# Mutating a minibinder against an aryl-sulfate sulfotransferase

The target was an aryl-sulfate sulfotransferase from Alphaproteobacteria.

Target sequence: MAVRKRSITIAGHRTSYSIEDAFQDGLATLADKEGLSVAALIARIDAQRPPDANLSSALRLYVLQAAREGRLADHAPTGQAPTGQDPPAPNAPHPR

Starting minibinder: SNLEGNRAALRILARPLRAIMENGEDAEERFEDFRKMLKDLVKEDPSWLEVYREFEKMYKEWKKRRA

This is the structural model for those sequences.
Amino acid sequence: MAVRKRSITIAGHRTSYSIEDAFQDGLATLADKEGLSVAALIARIDAQRPPDANLSSALRLYVLQAAREGRLADHAPTGQAPTGQDPPAPNAPHPR
Amino acid sequence: SNLEGNRAALRILARPLRAIMENGEDAEERFEDFRKMLKDLVKEDPSWLEVYREFEKMYKEWKKRRA
């Protein structure tokens, strides 16, 4: 509904941020696609953000950027979103 | 192209902006927060300009309905 303040512990540091549910949902989707917890994704974004950008702004921007890159495609019918659990190399590990 | 990506970004914004338009009380501050964010994106990458323009259109329409 309104923007919500959230508290999380990242690498031993208490961090808070305020984002709308739509952005939080986007972070959850992106974290799942990357095989990360949402906390781990937020920690990475926090570590990389410019010093003049607050965490909430950095999180919103990350989600918008990902959406524009097609990483939050809402009409990907198969194989694109939730079932990317096969991380094996395209080549077999046995050389022939 | 950026058109499909810009539409995806606008879909992310649609829900929070609709909530702002329905709830009213701190809406101007919340619109200004999104405006500043989008202006910063356009400064770094002008291809965001379409997203910014659509946001501005929604903001101006919302302001007129409240007048």
């Amino acid at each position: 509904m309104a923007v919500r303040k959230r508290s999380i512990t990242i690498a031993g540091h208490r961090t808070s941020y305020s984002i709308e549910d739509a952005f939080q949902d986007g972070l959850a989707t992106l974290a799942d696609k990357e095989g990360l917890s949402v906390a781990a994704l937020i920690a990475r974004i926090d570590a990389q953000r410019p010093p003049d950008a607050n965490l909430s702004s950095a999180l919103r921007l990350y989600v918008l950027q990902a959406a524009r890159e097609g990483r939050l495609a809402d009409h990907a019918p198969t194989g694109q979103a939730p079932t990317g659990q096969d991380p094996p190399a395209p080549n077999a590990p046995h050389p022939r | 192209s950026n058109l499909e990506g810009n539409r995806a970004a606008l879909r992310i914004l649609a829900r929070p902006l609709r909530a702002i338009m329905e709830n009213g009380e701190d809406a101007e501050e919340r619109f200004e927060d999104f405006r500043k964010m989008l202006k910063d994106l356009v400064k770094e990458d002008p291809s965001w300009l379409e997203v910014y323009r659509e946001f501005e259109k929604m903001y101006k329409e919302w302001k007129k309905r409240r007048a």

All structures and outcomes here were predicted, and none came from measurement.

## G5Y

G5Y, near the start of the binder's first helix, was predicted to destabilize the complex relative to the starting design, which served as the reference. Glycine had only grazed target A67 and R68, whereas tyrosine lay against target R68 and E69. The added packing did not explain the setback, and the mutation was dropped.

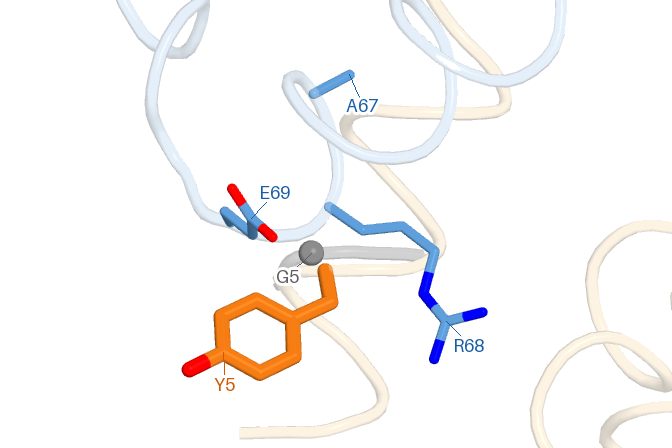
G5Y beside target A67, R68 and E69, with the old residue in gray, the new one in orange and target residues in blue. Each close-up shows one of several predicted models, with close polar atoms joined by dashes; the description keeps to bonds found in a majority of the models.

## R30H

With R30H, in helix 2, predicted binding stayed about the same. Arginine had formed a salt bridge with target E20, while the shorter, mostly neutral histidine rested against target V3. Either the new contact compensated or the bridge was worth little. The reference kept its arginine.

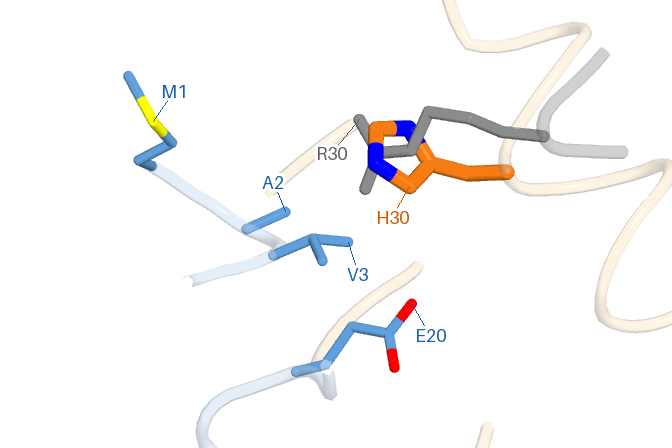
R30H with target M1, A2, V3 and E20.

## R30Q

R30Q, at the same position, left the predicted stability of the complex essentially unchanged. Glutamine gave up the bridge to target E20 and found no lasting partner. This suggested that the bridge contributed little, as is common where water competes for charged groups. The variant was not adopted.

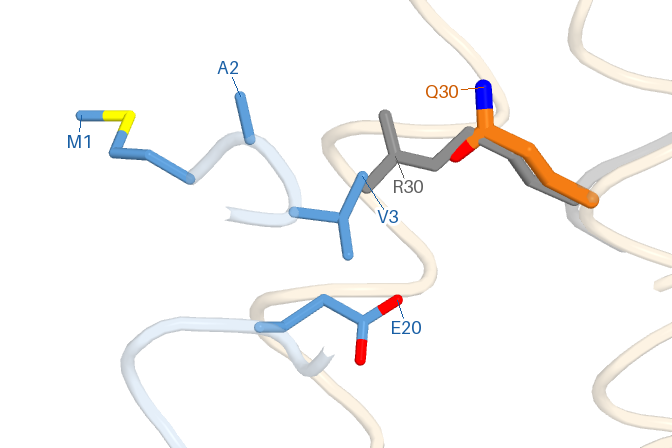
R30Q with target M1, A2, V3 and E20.

## N6Q, I12Y and L38M

A variant combining N6Q and I12Y in helix 1 with L38M in helix 2 was predicted to bind more weakly. Binder I12 had sat against the hydrophobic target residues F23 and L64, but tyrosine reached toward target G26, V63, A67 and L72 instead. Binder Q6 lost the hydrogen bond that asparagine had made to target R68, and position 38 had no consistent contact in either form.

Elsewhere, binder R15 lost its salt bridge to target D25, and binder P16 and M37 came away from target A22 and L64, respectively. The large ring may have fitted poorly, although its effect could not be separated from the others. None of the mutations was kept.

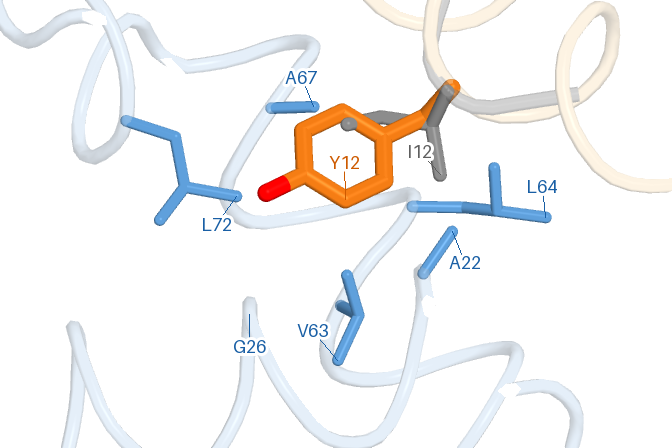
I12Y among target A22, G26, V63, L64, A67 and L72, with the old binder laid onto the new pose.

## R15P

Introducing R15P into helix 1 made no appreciable difference to predicted binding. Arginine had leaned on target A22 and paired with target D25, and proline did neither. As with binder R30, the salt bridge appeared dispensable, here even with a replacement that usually disturbs helices. The reference stayed as it was.

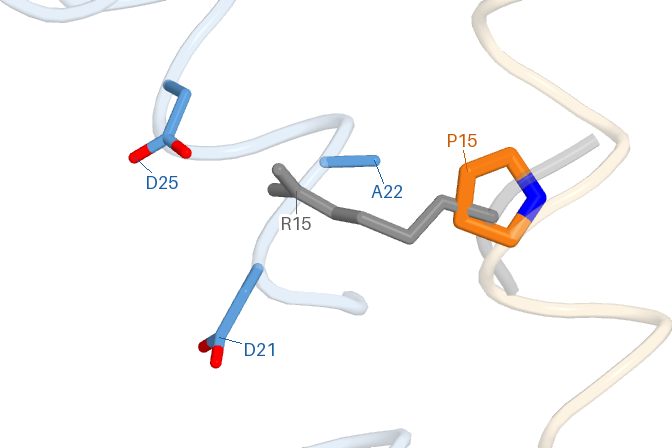
R15P near target D21, A22 and D25.

## G5S, I12V and F34G

The modelled interface deteriorated with G5S and I12V in helix 1 and F34G in helix 2. Serine gained packing against target R68 and a hydrogen bond to its backbone. However, the shorter valine kept target F23 while losing L64, and glycine gave up the phenylalanine's contacts with target E20 and F23. Target R68 also lost its salt bridge with binder D45 and its backbone hydrogen bond with binder S47.

Removing so much hydrophobic surface plausibly outweighed anything serine added. The variant was set aside.

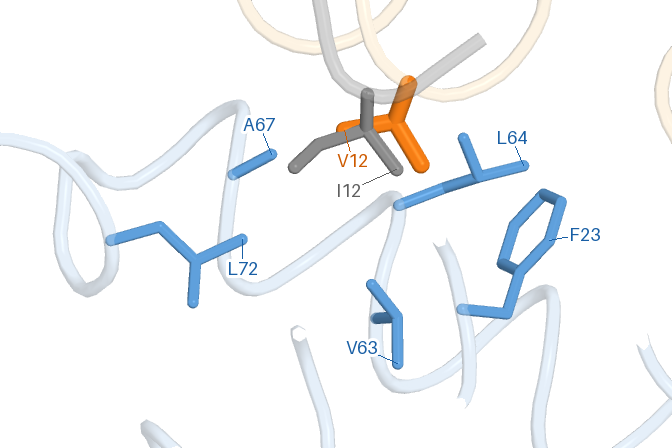
I12V with target F23, V63, L64, A67 and L72.

## P16A

P16A, within helix 1, was predicted to stabilize the complex. Proline had touched target E20 and A22, whereas alanine touched target E20 and F23. Along the same helix, binder I12 picked up target A22, and binder A19 and I20 both reached target A2.

Alanine supplies the backbone NH that proline lacks, so it may have let a more regular helix settle against the target. This variant became the reference.

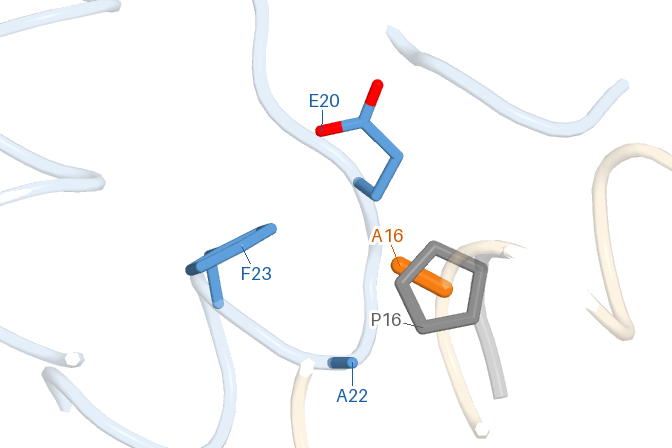
P16A beside target E20, A22 and F23.

## A9G, I12M and L13M

Together, the helix 1 mutations A9G, I12M and L13M were predicted to destabilize the complex severely. In the reference, binder A9 had brushed target L64 and A67, binder I12 had nestled among target A22, F23, V63 and L64, and binder L13 had also met target L64.

The variant could not be placed reliably on the target, so its contacts were unknown. Glycine tends to loosen helices and methionine is very flexible, which together may have left this hydrophobic face poorly shaped. The mutations were discarded.

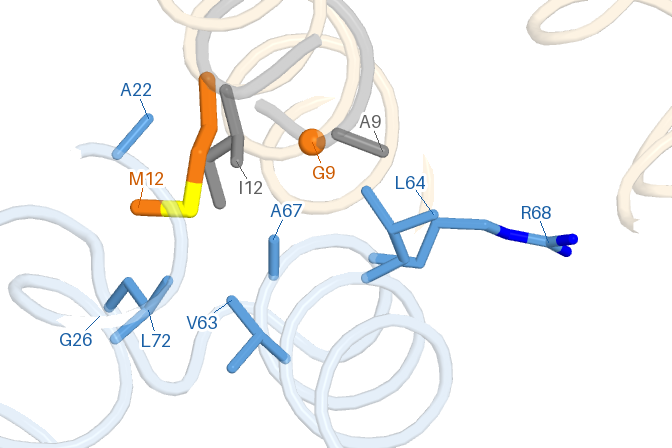
I12M and A9G near target A22, V63, L64, A67 and R68, with the variant laid onto the earlier design's pose.

## N6V, R15H and F34Y

Weaker binding was predicted for N6V and R15H in helix 1 combined with F34Y in helix 2. Valine packed against target R68, which asparagine had only skimmed in this reference. Histidine exchanged arginine's contacts with target A22 and D25 for target P77. Tyrosine stayed against target F23 and R60 and made a hydrogen bond to target E20, where phenylalanine had simply packed.

Meanwhile, binder I12 and L13 both lost target L64. That hydrophobic loss was a plausible cause, though it could not be traced to any one mutation. The reference was retained.

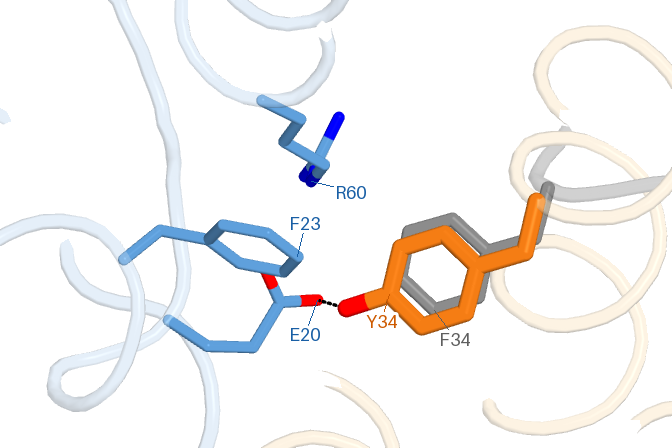
F34Y with target E20, F23 and R60.

## A9V

The variant carrying A9V in helix 1 was predicted to bind more tightly. Alanine had scarcely reached target L64 and A67, but valine packed against both and against target R68. Its extra methyl groups probably filled space that alanine had left open.

Elsewhere, binder R30 regained its bridge to target E20, while binder A16, A19 and F34 lost contact with target F23, A2 and E20, respectively. A9V joined P16A in the reference.

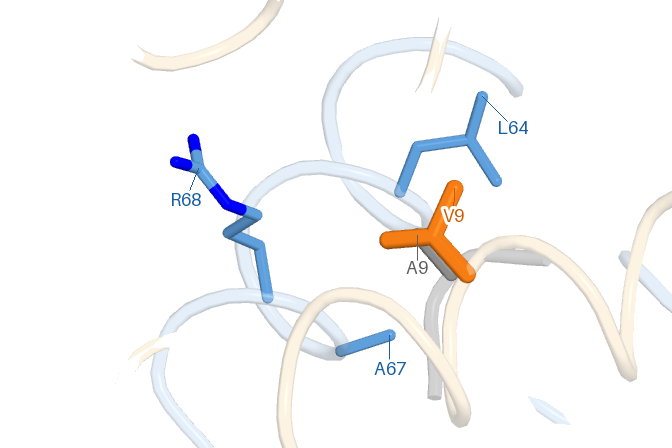
A9V with target L64, A67 and R68.

## I12K, A16V and V51F

With I12K and A16V in helix 1 and V51F in helix 3, the modelled interface deteriorated sharply. Previously, binder I12 had covered target F23 and L64, binder A16 had rested on target E20, and binder V51 had lain at the edge of target R68. No trustworthy arrangement emerged for the variant.

Burying a charged lysine against hydrophobic residues would be costly, making I12K a natural suspect, but crowding by either of the other larger side chains was also possible. None was carried forward.

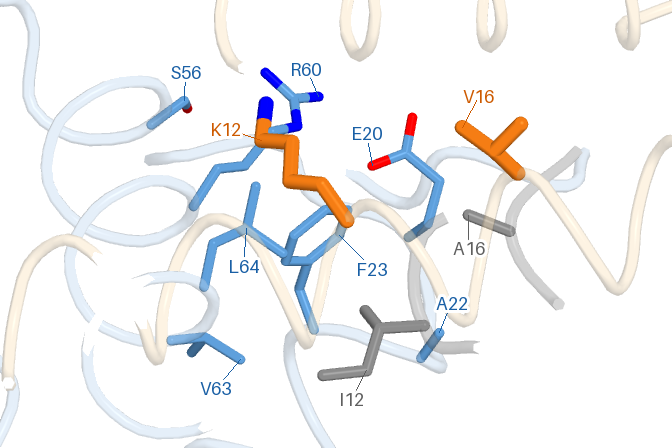
I12K and A16V near target E20, A22, F23, R60 and L64, with the variant laid onto the earlier design's pose.

## I20V, N23L and L41Y

I20V and N23L, at the end of helix 1, together with L41Y in helix 2, improved the modelled interface. Valine preserved isoleucine's contact with target A2. Leucine packed against target M1 and A2, nonpolar residues that the polar asparagine had hardly engaged. Tyrosine, like the leucine before it, lay against target L61.

In the binder's loops, E25 gained packing with target M1 and a hydrogen bond to the backbone of target A2, and D45 recovered its bridge to target R68. Binder N6 lost a hydrogen bond to target R68, and binder M37 left target L61 and L64. A closer fit at the target's N-terminus may have helped, but this variant alone could not assign credit. All three mutations entered the reference.

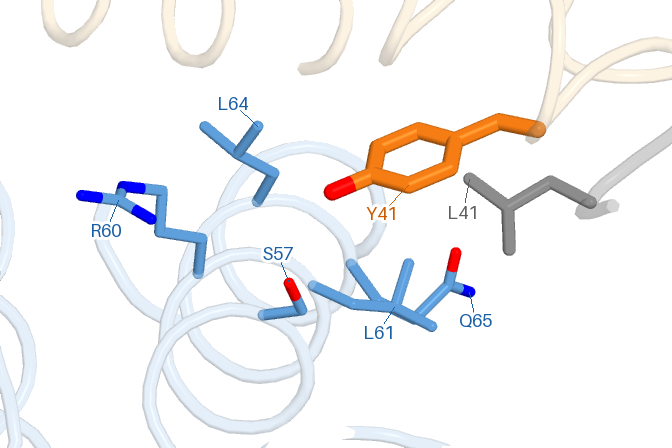
L41Y among target S57, R60, L61, L64 and Q65.

## V9A, A14R and D26G

Much weaker binding was predicted when V9A and A14R in helix 1 were combined with D26G in the following loop. Alanine only grazed target L64, A67 and R68, where valine had fitted closely. Binder positions 14 and 26 had no lasting target contact before or after.

The binder shifted, and its L13, V20 and L23 came away from target L64, A2 and M1, respectively, although binder N6, I12 and A16 gained contacts. Given the earlier A9V result, losing valine probably contributed, but the other mutations might also have altered the binder's shape. The variant was rejected.

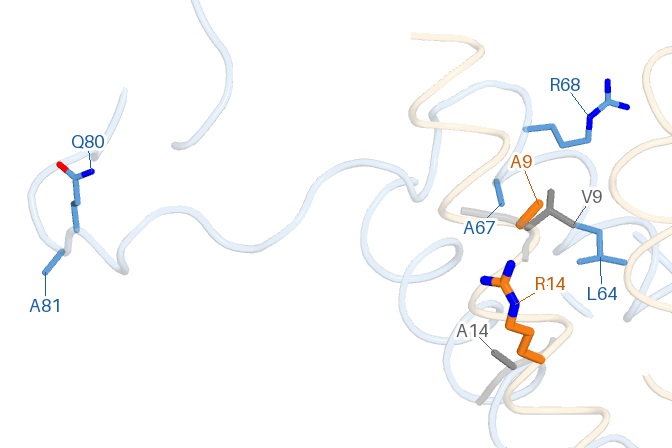
V9A and A14R with target L64, A67, R68, Q80 and A81.

## W48F

W48F, in helix 3, was predicted to destabilize the complex. Tryptophan had spanned target L64, Q65 and R68, and the smaller phenylalanine no longer reached Q65. Binder D45 also lost its bridge to target R68, though binder N6 regained its hydrogen bond there and binder F34 touched target E20 again. The broad indole ring seemed better suited to this patch, and W48 stayed.

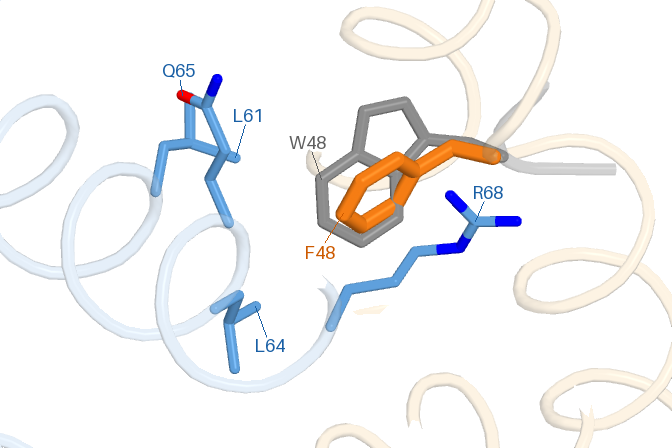
W48F with target L61, L64, Q65 and R68.

## Y41L

The Y41L variant, which restored the original helix 2 residue, was predicted to bind more weakly. Both side chains contacted target L61, but with leucine the binder moved. Its D45 lost the bridge to target R68, while its N6 and M37 recovered their earlier contacts.

This reversal isolated position 41, showing that tyrosine itself contributed to the predicted binding, perhaps because its larger ring set the binder in a more favorable orientation. The reference kept Y41.

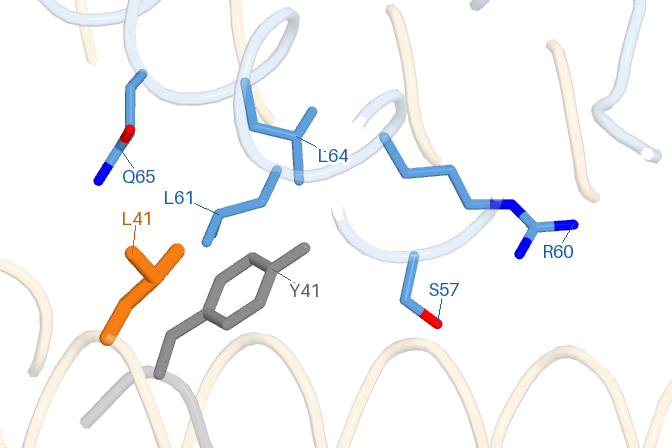
Y41L among target S57, R60, L61, L64 and Q65.

## M58Y

M58Y, in helix 3, was predicted to leave binding about as strong as before. Neither methionine nor tyrosine engaged the target steadily, which probably explained the tolerance, even though the binder's placement shifted. The mutation was not taken up.

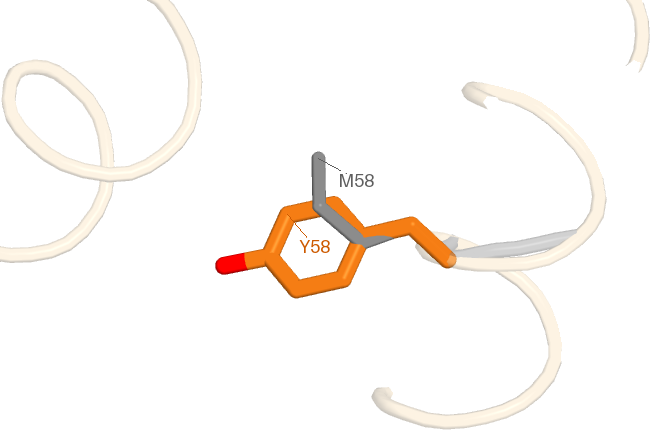
M58Y with the old binder laid onto the new pose and no target residue close enough to be drawn.

## F34L

For F34L, in helix 2, the prediction was a strongly destabilized complex. Leucine still touched target F23, as phenylalanine had, but the binder changed position. Binder D45 lost its bridge to target R68, binder N6 regained its hydrogen bond there, and binder M37 returned to target L61.

These contacts alone did not explain so large an effect. The flat ring may have provided a fit against target F23, or support within the binder, that leucine could not. F34 was retained.

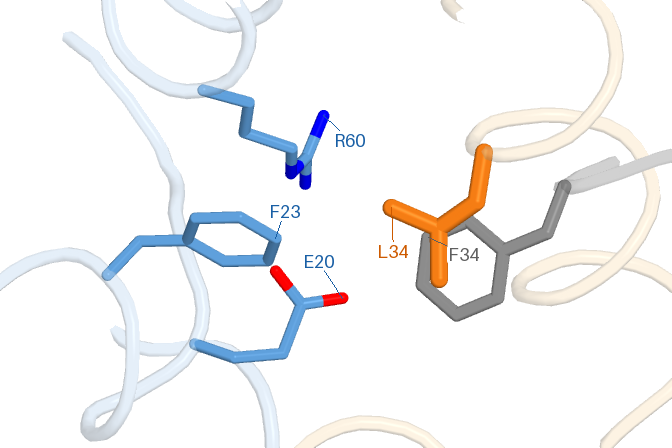
F34L with target E20, F23 and R60.

## The design with A9V, P16A, I20V, N23L and L41Y

The best design overall carried these five mutations. It was predicted to bind far more tightly than the starting minibinder, and its interface was modelled with confidence.

Final sequence: SNLEGNRAVLRILARALRAVMELGEDAEERFEDFRKMLKDYVKEDPSWLEVYREFEKMYKEWKKRRA

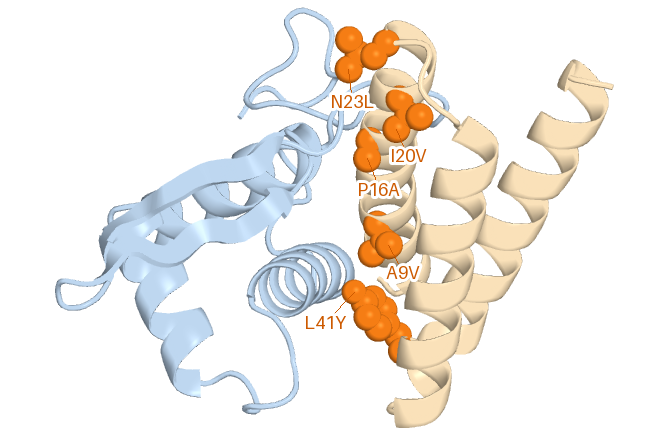
The whole final complex, with the target in pale blue, the binder in pale orange and side chains that differ from the start as orange spheres.

## What this target wants from a binder

The predictions favored closely fitted hydrophobic side chains over target F23, L61, L64 and A67. On binder helix 1, that meant valine rather than alanine at position 9, alanine rather than proline at 16, and the original I12 and L13. On the other helices it meant the aromatic F34, Y41 and W48, each of which outperformed a smaller replacement tested alone.

At the edges, the favored design placed nonpolar V20 and L23, along with loop residue E25, against the target's N-terminus, and held target R68 with binder D45 and S47. None of those positions was tested alone. The salt bridges from binder R15 and R30 appeared optional.

The predictions argued most directly against shrinking the aromatics, especially binder F34, and against tyrosine at binder position 5. Every variant that replaced binder I12 or put glycine into a helix at the interface also fared worse, although those changes always came with others.